Minibinder designs against an ArsR family transcriptional regulator

The target is an ArsR family DNA-binding transcriptional regulator from Micrococcales, or possibly one domain of it.

Target sequence: MSMDLVFAALADPTRRAIIDRLRSGDKSAGELAEPLPISRSAVSQHLKVLETAGLITRSKSAQQRIVALNVDALTEAAGWLQSAYDEWQQRFDNLDRILAEEVPTDPATTDPSTVE

Starting binder sequence: SGEERMNTVLKILLFRLVAPLINELIDLIGAMKNRADMREAKDRLRKLVEEGFQSPNITEERVYEIKRELEELLEEVKRKKREE

Structure prediction before any mutation:
Amino acid sequence: MSMDLVFAALADPTRRAIIDRLRSGDKSAGELAEPLPISRSAVSQHLKVLETAGLITRSKSAQQRIVALNVDALTEAAGWLQSAYDEWQQRFDNLDRILAEEVPTDPATTDPSTVE
Amino acid sequence: SGEERMNTVLKILLFRLVAPLINELIDLIGAMKNRADMREAKDRLRKLVEEGFQSPNITEERVYEIKRELEELLEEVKRKKREE
């Protein structure tokens, strides 16, 4: 899954509103378009962007297109977020080690009165 | 749940918006010469990053507030480095 495509798809507030509507279950493309102040063709293009990013799936049921949230794609994106966070936490921990490792060289600039 | 999934969507939006800011801040903080300033800036940055990631109910408004707070921190760190 391309995270660049996922992020570009999520940057648009209309596409986020579409995903928010899908929280309550699968919906037809018509149901998704009804509350939006844009044309049906514009909604179709938003759905195509979401589908290309892998965030939704579309299927036919009778004469309607049914749109469903791709839960596996969101789980993978959450994995990316966890990995980025873990990497930043490691970089913070490295800074903490640097700051702590020089305590004996200048005890006046450290706080020798705290915890021990 | 659908609320949990929207929370994840908004966190992805946040961290994609602010990842370059966080990376630049960590680099600048690591290059600071004053250790008290380095510790203070690192603690403030870490607190914002942890809030954004750990929030159970992040809102779109809070996403942009965190971004603004990181931008303000970046300007403060740049100013302190110029004064070194």

All structures described here, and all gains, losses and neutral results, are computed rather than measured.

1. R46H, in helix 2 of the binder, ranks about level with the starting sequence, which remains the template, meaning the best design so far. Arg46 forms salt bridges with the target's Asp93 and Asp96. Histidine gives these up but keeps the hydrogen bond to target Gln89 and the contact with Phe92. Binder Arg35 also loses its pairing with target Glu102, so these charge pairs appear dispensable here.

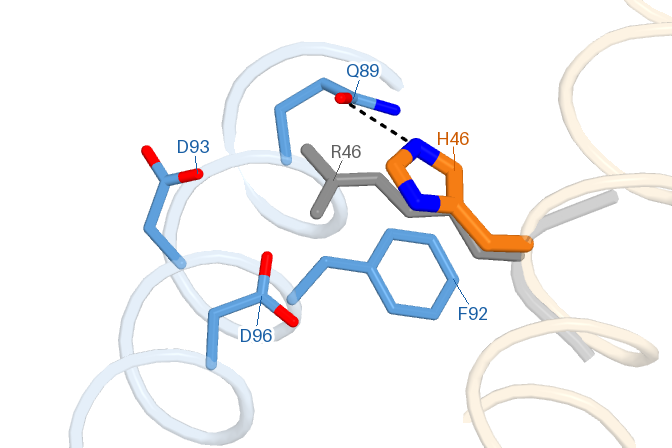
R46H, with the old side chain in gray, the new one in orange and target Gln89, Phe92, Asp93 and Asp96 in blue. Here and below, any dashes link polar atoms that lie close in one sampled model; some don't hold up in repeat predictions, and the text doesn't count them.

2. M38L, in helix 2, leaves the predicted stability of the complex essentially unchanged. Methionine and leucine both rest against the target's Leu99. That nonpolar contact seems to be served equally by a flexible side chain and a shorter, branched one. The template keeps Met38.

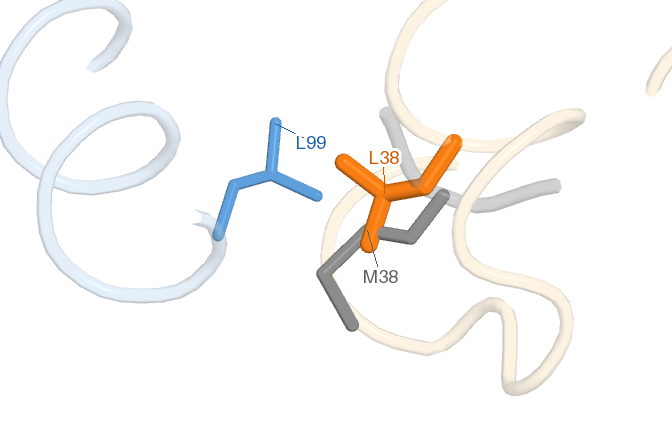
M38L beside the target's Leu99.

3. F53Y, also in helix 2, brings neither a predicted gain nor a loss and is not retained. Either ring lies against target Leu81, Gln82 and Tyr85, and the added hydroxyl finds no hydrogen bond across the interface. The shared aromatic ring probably accounts for the tie. Binder Arg35 again loses its salt bridge to target Glu102 without evident cost.

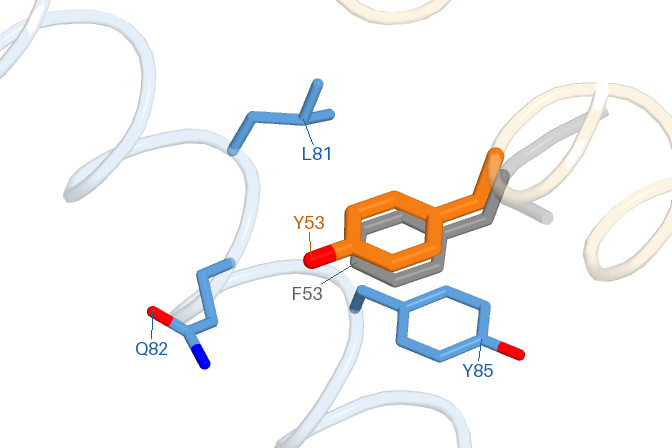
F53Y with target Leu81, Gln82 and Tyr85.

4. R39K, in helix 2, ranks alongside the template, which stays as it is. Lysine preserves both the positive charge and the contact with target Leu99, presumably through the hydrocarbon stem it shares with arginine. Nearby, binder Arg35 trades the target's Glu102 for Val103.

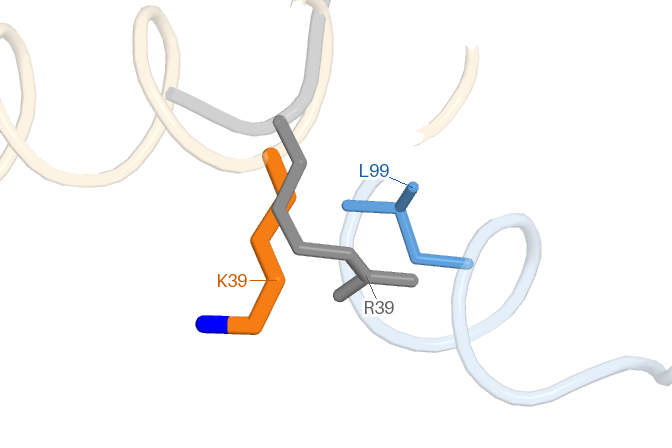
R39K next to Leu99 of the target.

5. G2S, at the start of helix 1, is predicted to be neutral. Glycine only grazes the target's Arg23, whereas serine makes fuller contact with it. A small addition at the tip of the helix may be too peripheral to matter, and Gly2 stays.

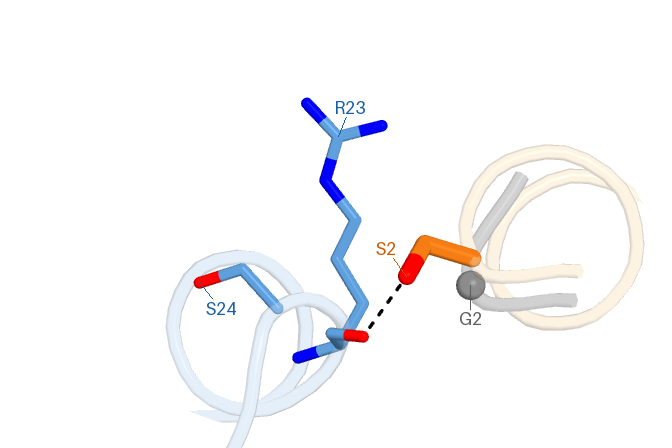
G2S near target Arg23 and Ser24.

6. T8M, in helix 1, makes no appreciable difference to the ranking and is set aside. Threonine sits against target Ala78, and so does methionine. Although methionine is longer and generally suits a helix better, it picks up no further partner, which may be why nothing is gained.

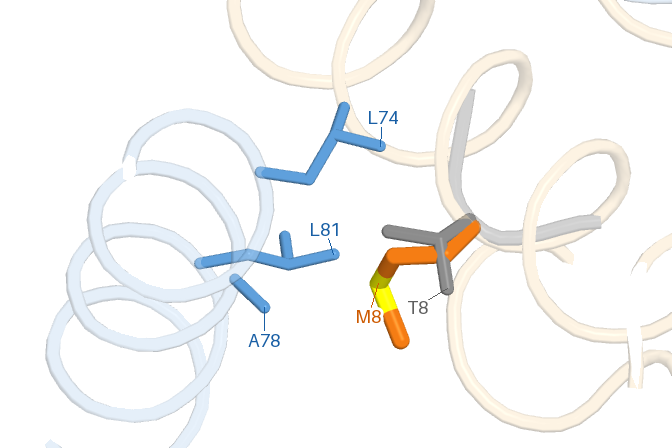
T8M with the target's Leu74, Ala78 and Leu81.

7. E3Q, in helix 1, is predicted neither to stabilize nor to destabilize the complex. Glu3 has only a marginal contact with target Arg23, and glutamine has no consistent partner, so removing the charge probably sacrifices little. Binder Arg35 once more parts from target Glu102. The starting sequence is still the template.

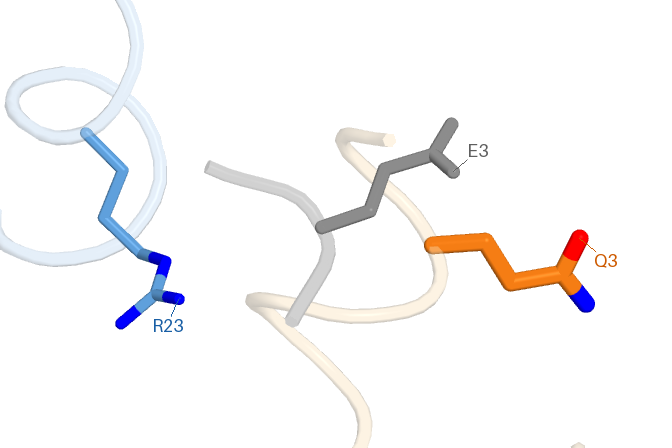
E3Q and the target's Arg23.

8. I29V, late in helix 1, is predicted to stabilize the complex and gives a new template. The local contacts do not explain this, since both side chains merely brush target Leu95. The differences lie farther back along the helix: binder Ile12 leaves target Ala77 for Val6 and Phe7, and binder Phe15 also reaches Phe7. Meanwhile binder Leu13 loses that ring, and binder Arg16 loses its salt bridge to target Asp4. The helix may be seated a little differently.

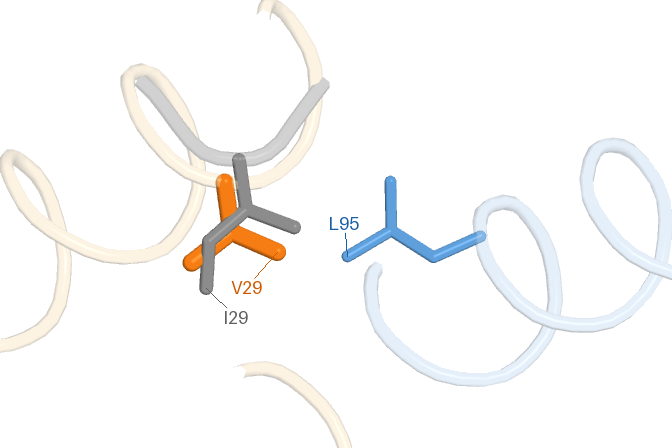
I29V shown with target Leu95.

9. Q54M, in helix 2, ranks worse than the new template and is dropped. Gln54 lies against target Tyr85, while methionine hardly reaches it. Binder Arg5 also loses target Leu69 and Leu74, and binder Val9 loses target Ile19, although binder Ile12, Glu50 and Phe53 gain contacts. A polar amide may suit the edge of the tyrosine better than a thioether does, but the distant changes could also contribute.

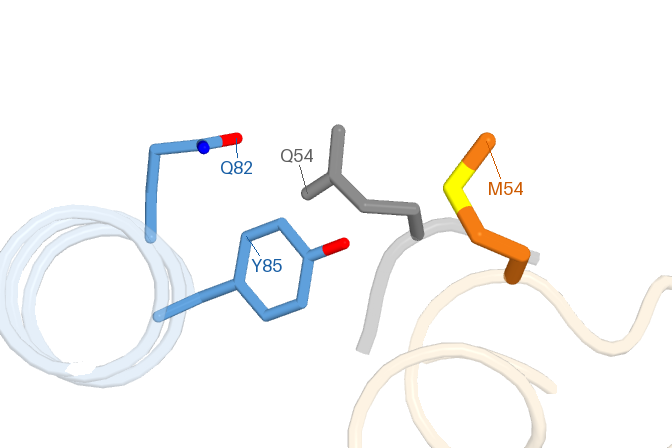
Q54M alongside target Gln82 and Tyr85.

10. F15Y, in the middle of helix 1, ties with the template and is not carried forward. Phe15 sits in a largely aromatic patch formed by the target's Phe7, Trp80, Leu81, Ala84 and Trp88, and tyrosine keeps all of these neighbors. Added contacts elsewhere, including binder Val49 with target Trp88, bring no net benefit. The patch seems to accept a hydroxyl as long as the ring remains.

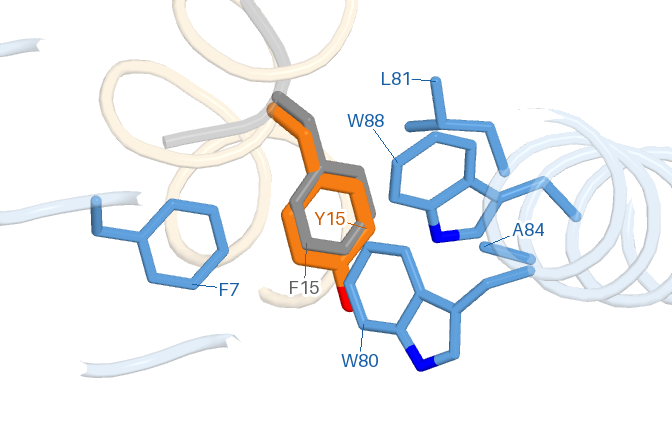
F15Y among target Phe7, Trp80, Leu81, Ala84 and Trp88.

11. L45N, in helix 2, yields a predicted gain and joins I29V in the template. Leucine and asparagine both touch the target's Phe92, and the amide makes no new hydrogen bond to the target. Elsewhere, binder Arg35 gains contact with target Glu102, and binder Ile26 loses target Trp88. A polar residue is an unexpected improvement beside a phenyl ring, and these contacts offer no clear reason for it.

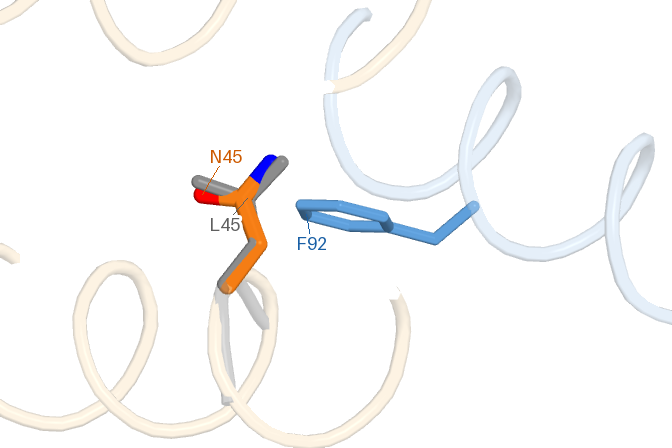
L45N beside Phe92 of the target.

12. V49W, in helix 2, is predicted to destabilize the complex, so Val49 stays. Valine contacts target Tyr85 and Phe92. Tryptophan keeps both and extends to Trp88 and Gln89, while binder Lys42 gains target Leu99. Broader contact is evidently not enough. One plausible reading is that the bulky indole fits awkwardly among the target's own large rings, where a compact side chain lets the helices settle together.

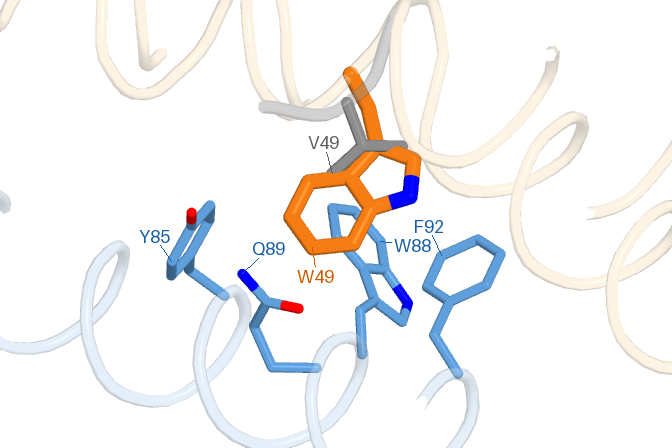
V49W with target Tyr85, Trp88, Gln89 and Phe92.

13. F15D, in helix 1, produces a predicted loss and is discarded. Aspartate still touches target Trp80 and Leu81 but gives up Phe7, Ala84 and Trp88. Binder Ile12 also loses target Phe7 and Leu81, and new contacts near the start of the helix, including a salt bridge from binder Glu3 to target Arg23, do not compensate. Since tyrosine is tolerated here, the likely causes are the missing ring and the cost of placing a charge in a nonpolar patch.

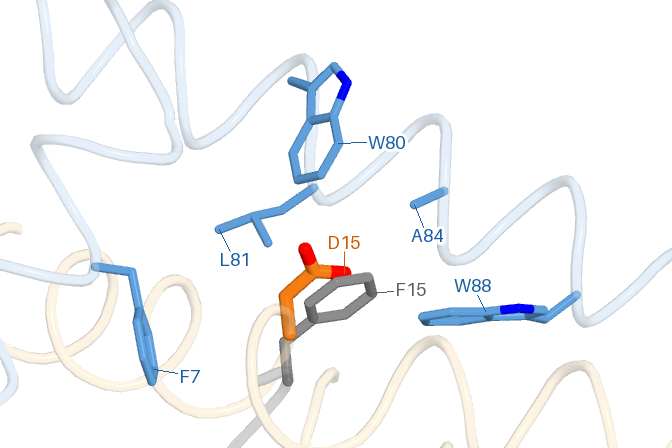
F15D and the target's Phe7, Trp80, Leu81, Ala84 and Trp88.

14. R5I, early in helix 1, ranks better and is carried forward with I29V+L45N. Arg5 leans on the target's Val71 and Leu74, with no salt bridge across the interface to satisfy its charge. Isoleucine keeps Leu74 and exchanges Val71 for target Leu69 and Arg23. A branched hydrophobic side chain probably suits the leucines better, and it also removes a positive charge from the vicinity of the target's arginine.

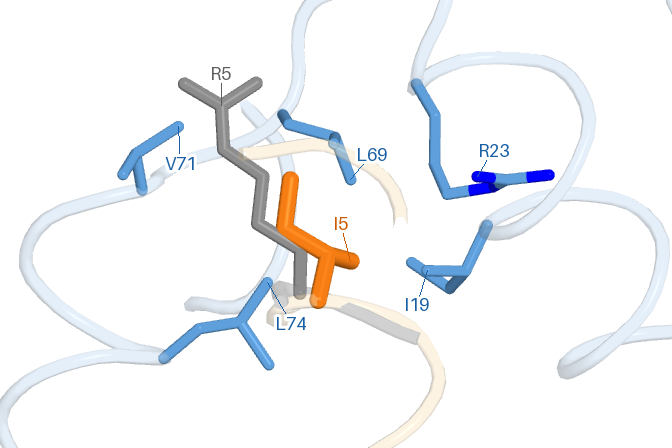
R5I amid target Ile19, Arg23, Leu69, Val71 and Leu74.

15. I26S, in helix 1, has no clear predicted effect, and the template is unchanged. Ile26 rests on target Arg91 and Phe92, which the small serine scarcely reaches. Hydrogen bonds from binder Asn23 to target Arg91 and from binder Arg46 to target Gln89 also disappear. The tie suggests that hydrophobic bulk at position 26 contributes less than its contacts imply.

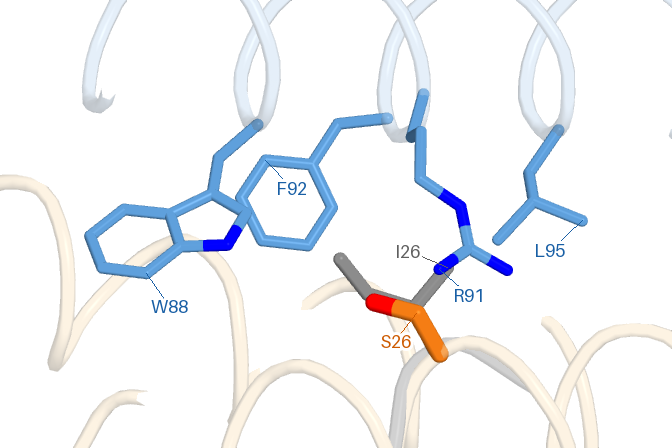
I26S with the target's Trp88, Arg91, Phe92 and Leu95.

16. E50K, a charge reversal in helix 2, ranks about the same as the template and is not kept. Glutamate touches target Tyr85 and hydrogen-bonds to Gln89, whereas lysine retains only a glancing contact with the tyrosine. Both target residues are uncharged, which may explain why either sign is acceptable. The hydrogen bond appears to be optional.

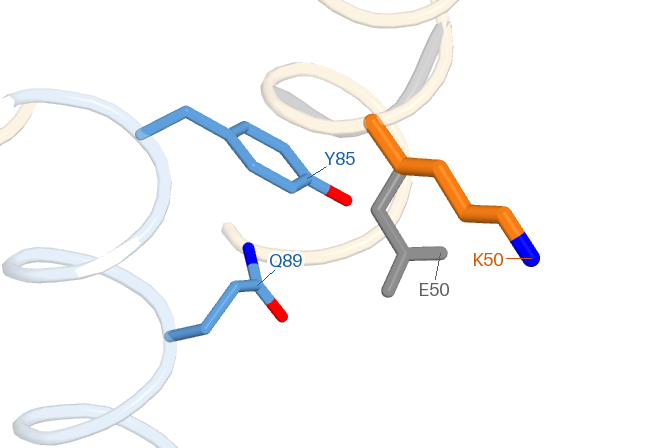
E50K near target Tyr85 and Gln89.

17. K42L, in helix 2, comes out even in predicted stability. Lys42 lies along target Leu95 and forms a salt bridge with Asp96. Leucine cannot form that bridge but touches both residues and Phe92 as well. Binder Arg39 now pairs with target Asp96 and binder Met38 reaches target Leu95, while binder Arg46 loses its hydrogen bond to target Gln89. These exchanges may cancel, and the template keeps lysine.

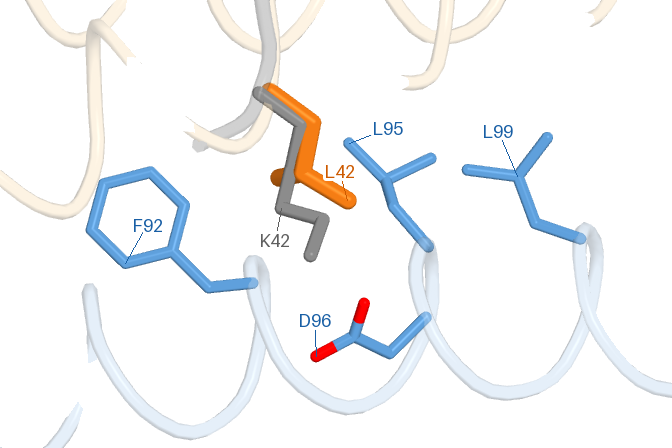
K42L alongside target Phe92, Leu95, Asp96 and Leu99.

18. I26Q, in helix 1, is neutral in the ranking, so Ile26 remains. Glutamine preserves the contacts with target Arg91 and Phe92 and adds hydrogen bonds to Arg91 and the backbone of Trp88. Binder Asn23, however, loses its own bond to Arg91. Together with the serine result, this points to a position that is fairly indifferent to size and polarity.

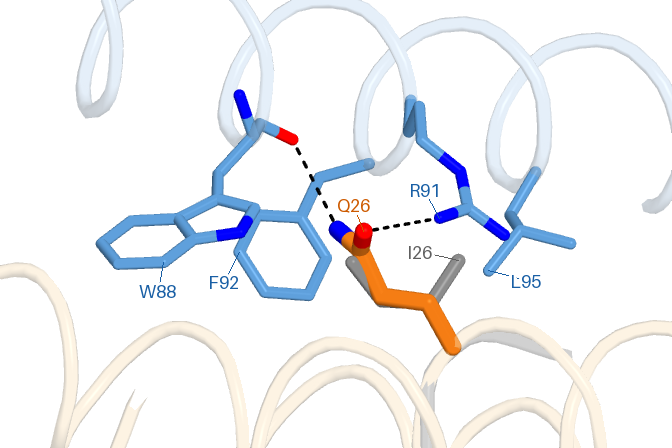
I26Q beside target Trp88, Arg91, Phe92 and Leu95.

19. E50S, in helix 2, shows no predicted advantage or penalty and is not adopted. Serine replaces the glutamate's hydrogen bond to target Gln89 with one to Tyr85. Because lysine makes neither bond and ranks similarly, general tolerance at this position is a likelier explanation than one bond making up for the other.

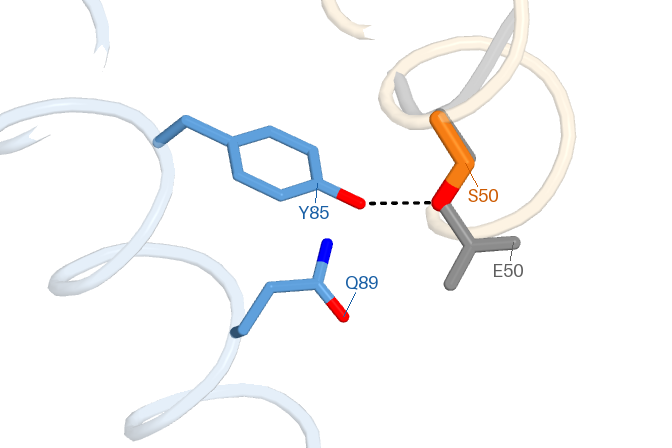
E50S with Tyr85 and Gln89 of the target.

The best design overall is design 14, which carries R5I+I29V+L45N. It ranks far better than the starting sequence, and its interface is predicted with confidence.

Final binder sequence: SGEEIMNTVLKILLFRLVAPLINELIDLVGAMKNRADMREAKDRNRKLVEEGFQSPNITEERVYEIKRELEELLEEVKRKKREE

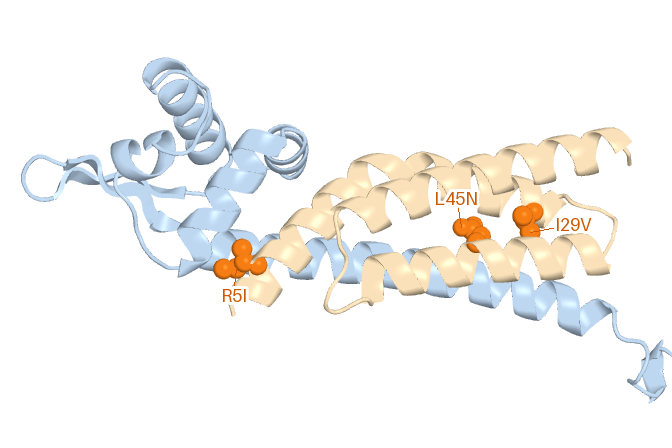
The final complex, with the target in pale blue, the binder in pale orange and the side chains of R5I+I29V+L45N as orange spheres.

Against this target, the predictions favor a largely hydrophobic face on helix 1. Position 15 has the clearest requirement, an aromatic ring, either phenylalanine or tyrosine, for the patch around target Phe7, Trp80 and Trp88. Position 5 does better with isoleucine than arginine beside target Leu69 and Leu74. Binder Met6, Val9, Ile12, Ala19 and Ile22 complete this face in the model, though none is tested by substitution.

Helix 2 follows the target from Tyr85 through Phe92 to Leu99. Here the predictions favor compact valine at binder position 49 and glutamine at 54. Asn45, like Val29 in helix 1, is worth keeping for its predicted gain, even though its direct contacts do not explain it.

The polar contacts are mostly more forgiving. Binder positions 26 and 50 accept quite different side chains, and the salt bridges of either Lys42 or Arg46 can be given up without a clear predicted loss. The substitutions tried at positions 2, 3, 8, 38, 39 and 53 are likewise neutral. The predictions argue against a small charged residue at 15, a bulky ring at 49 and methionine at 54, and against assuming that extra contacts alone make a better design.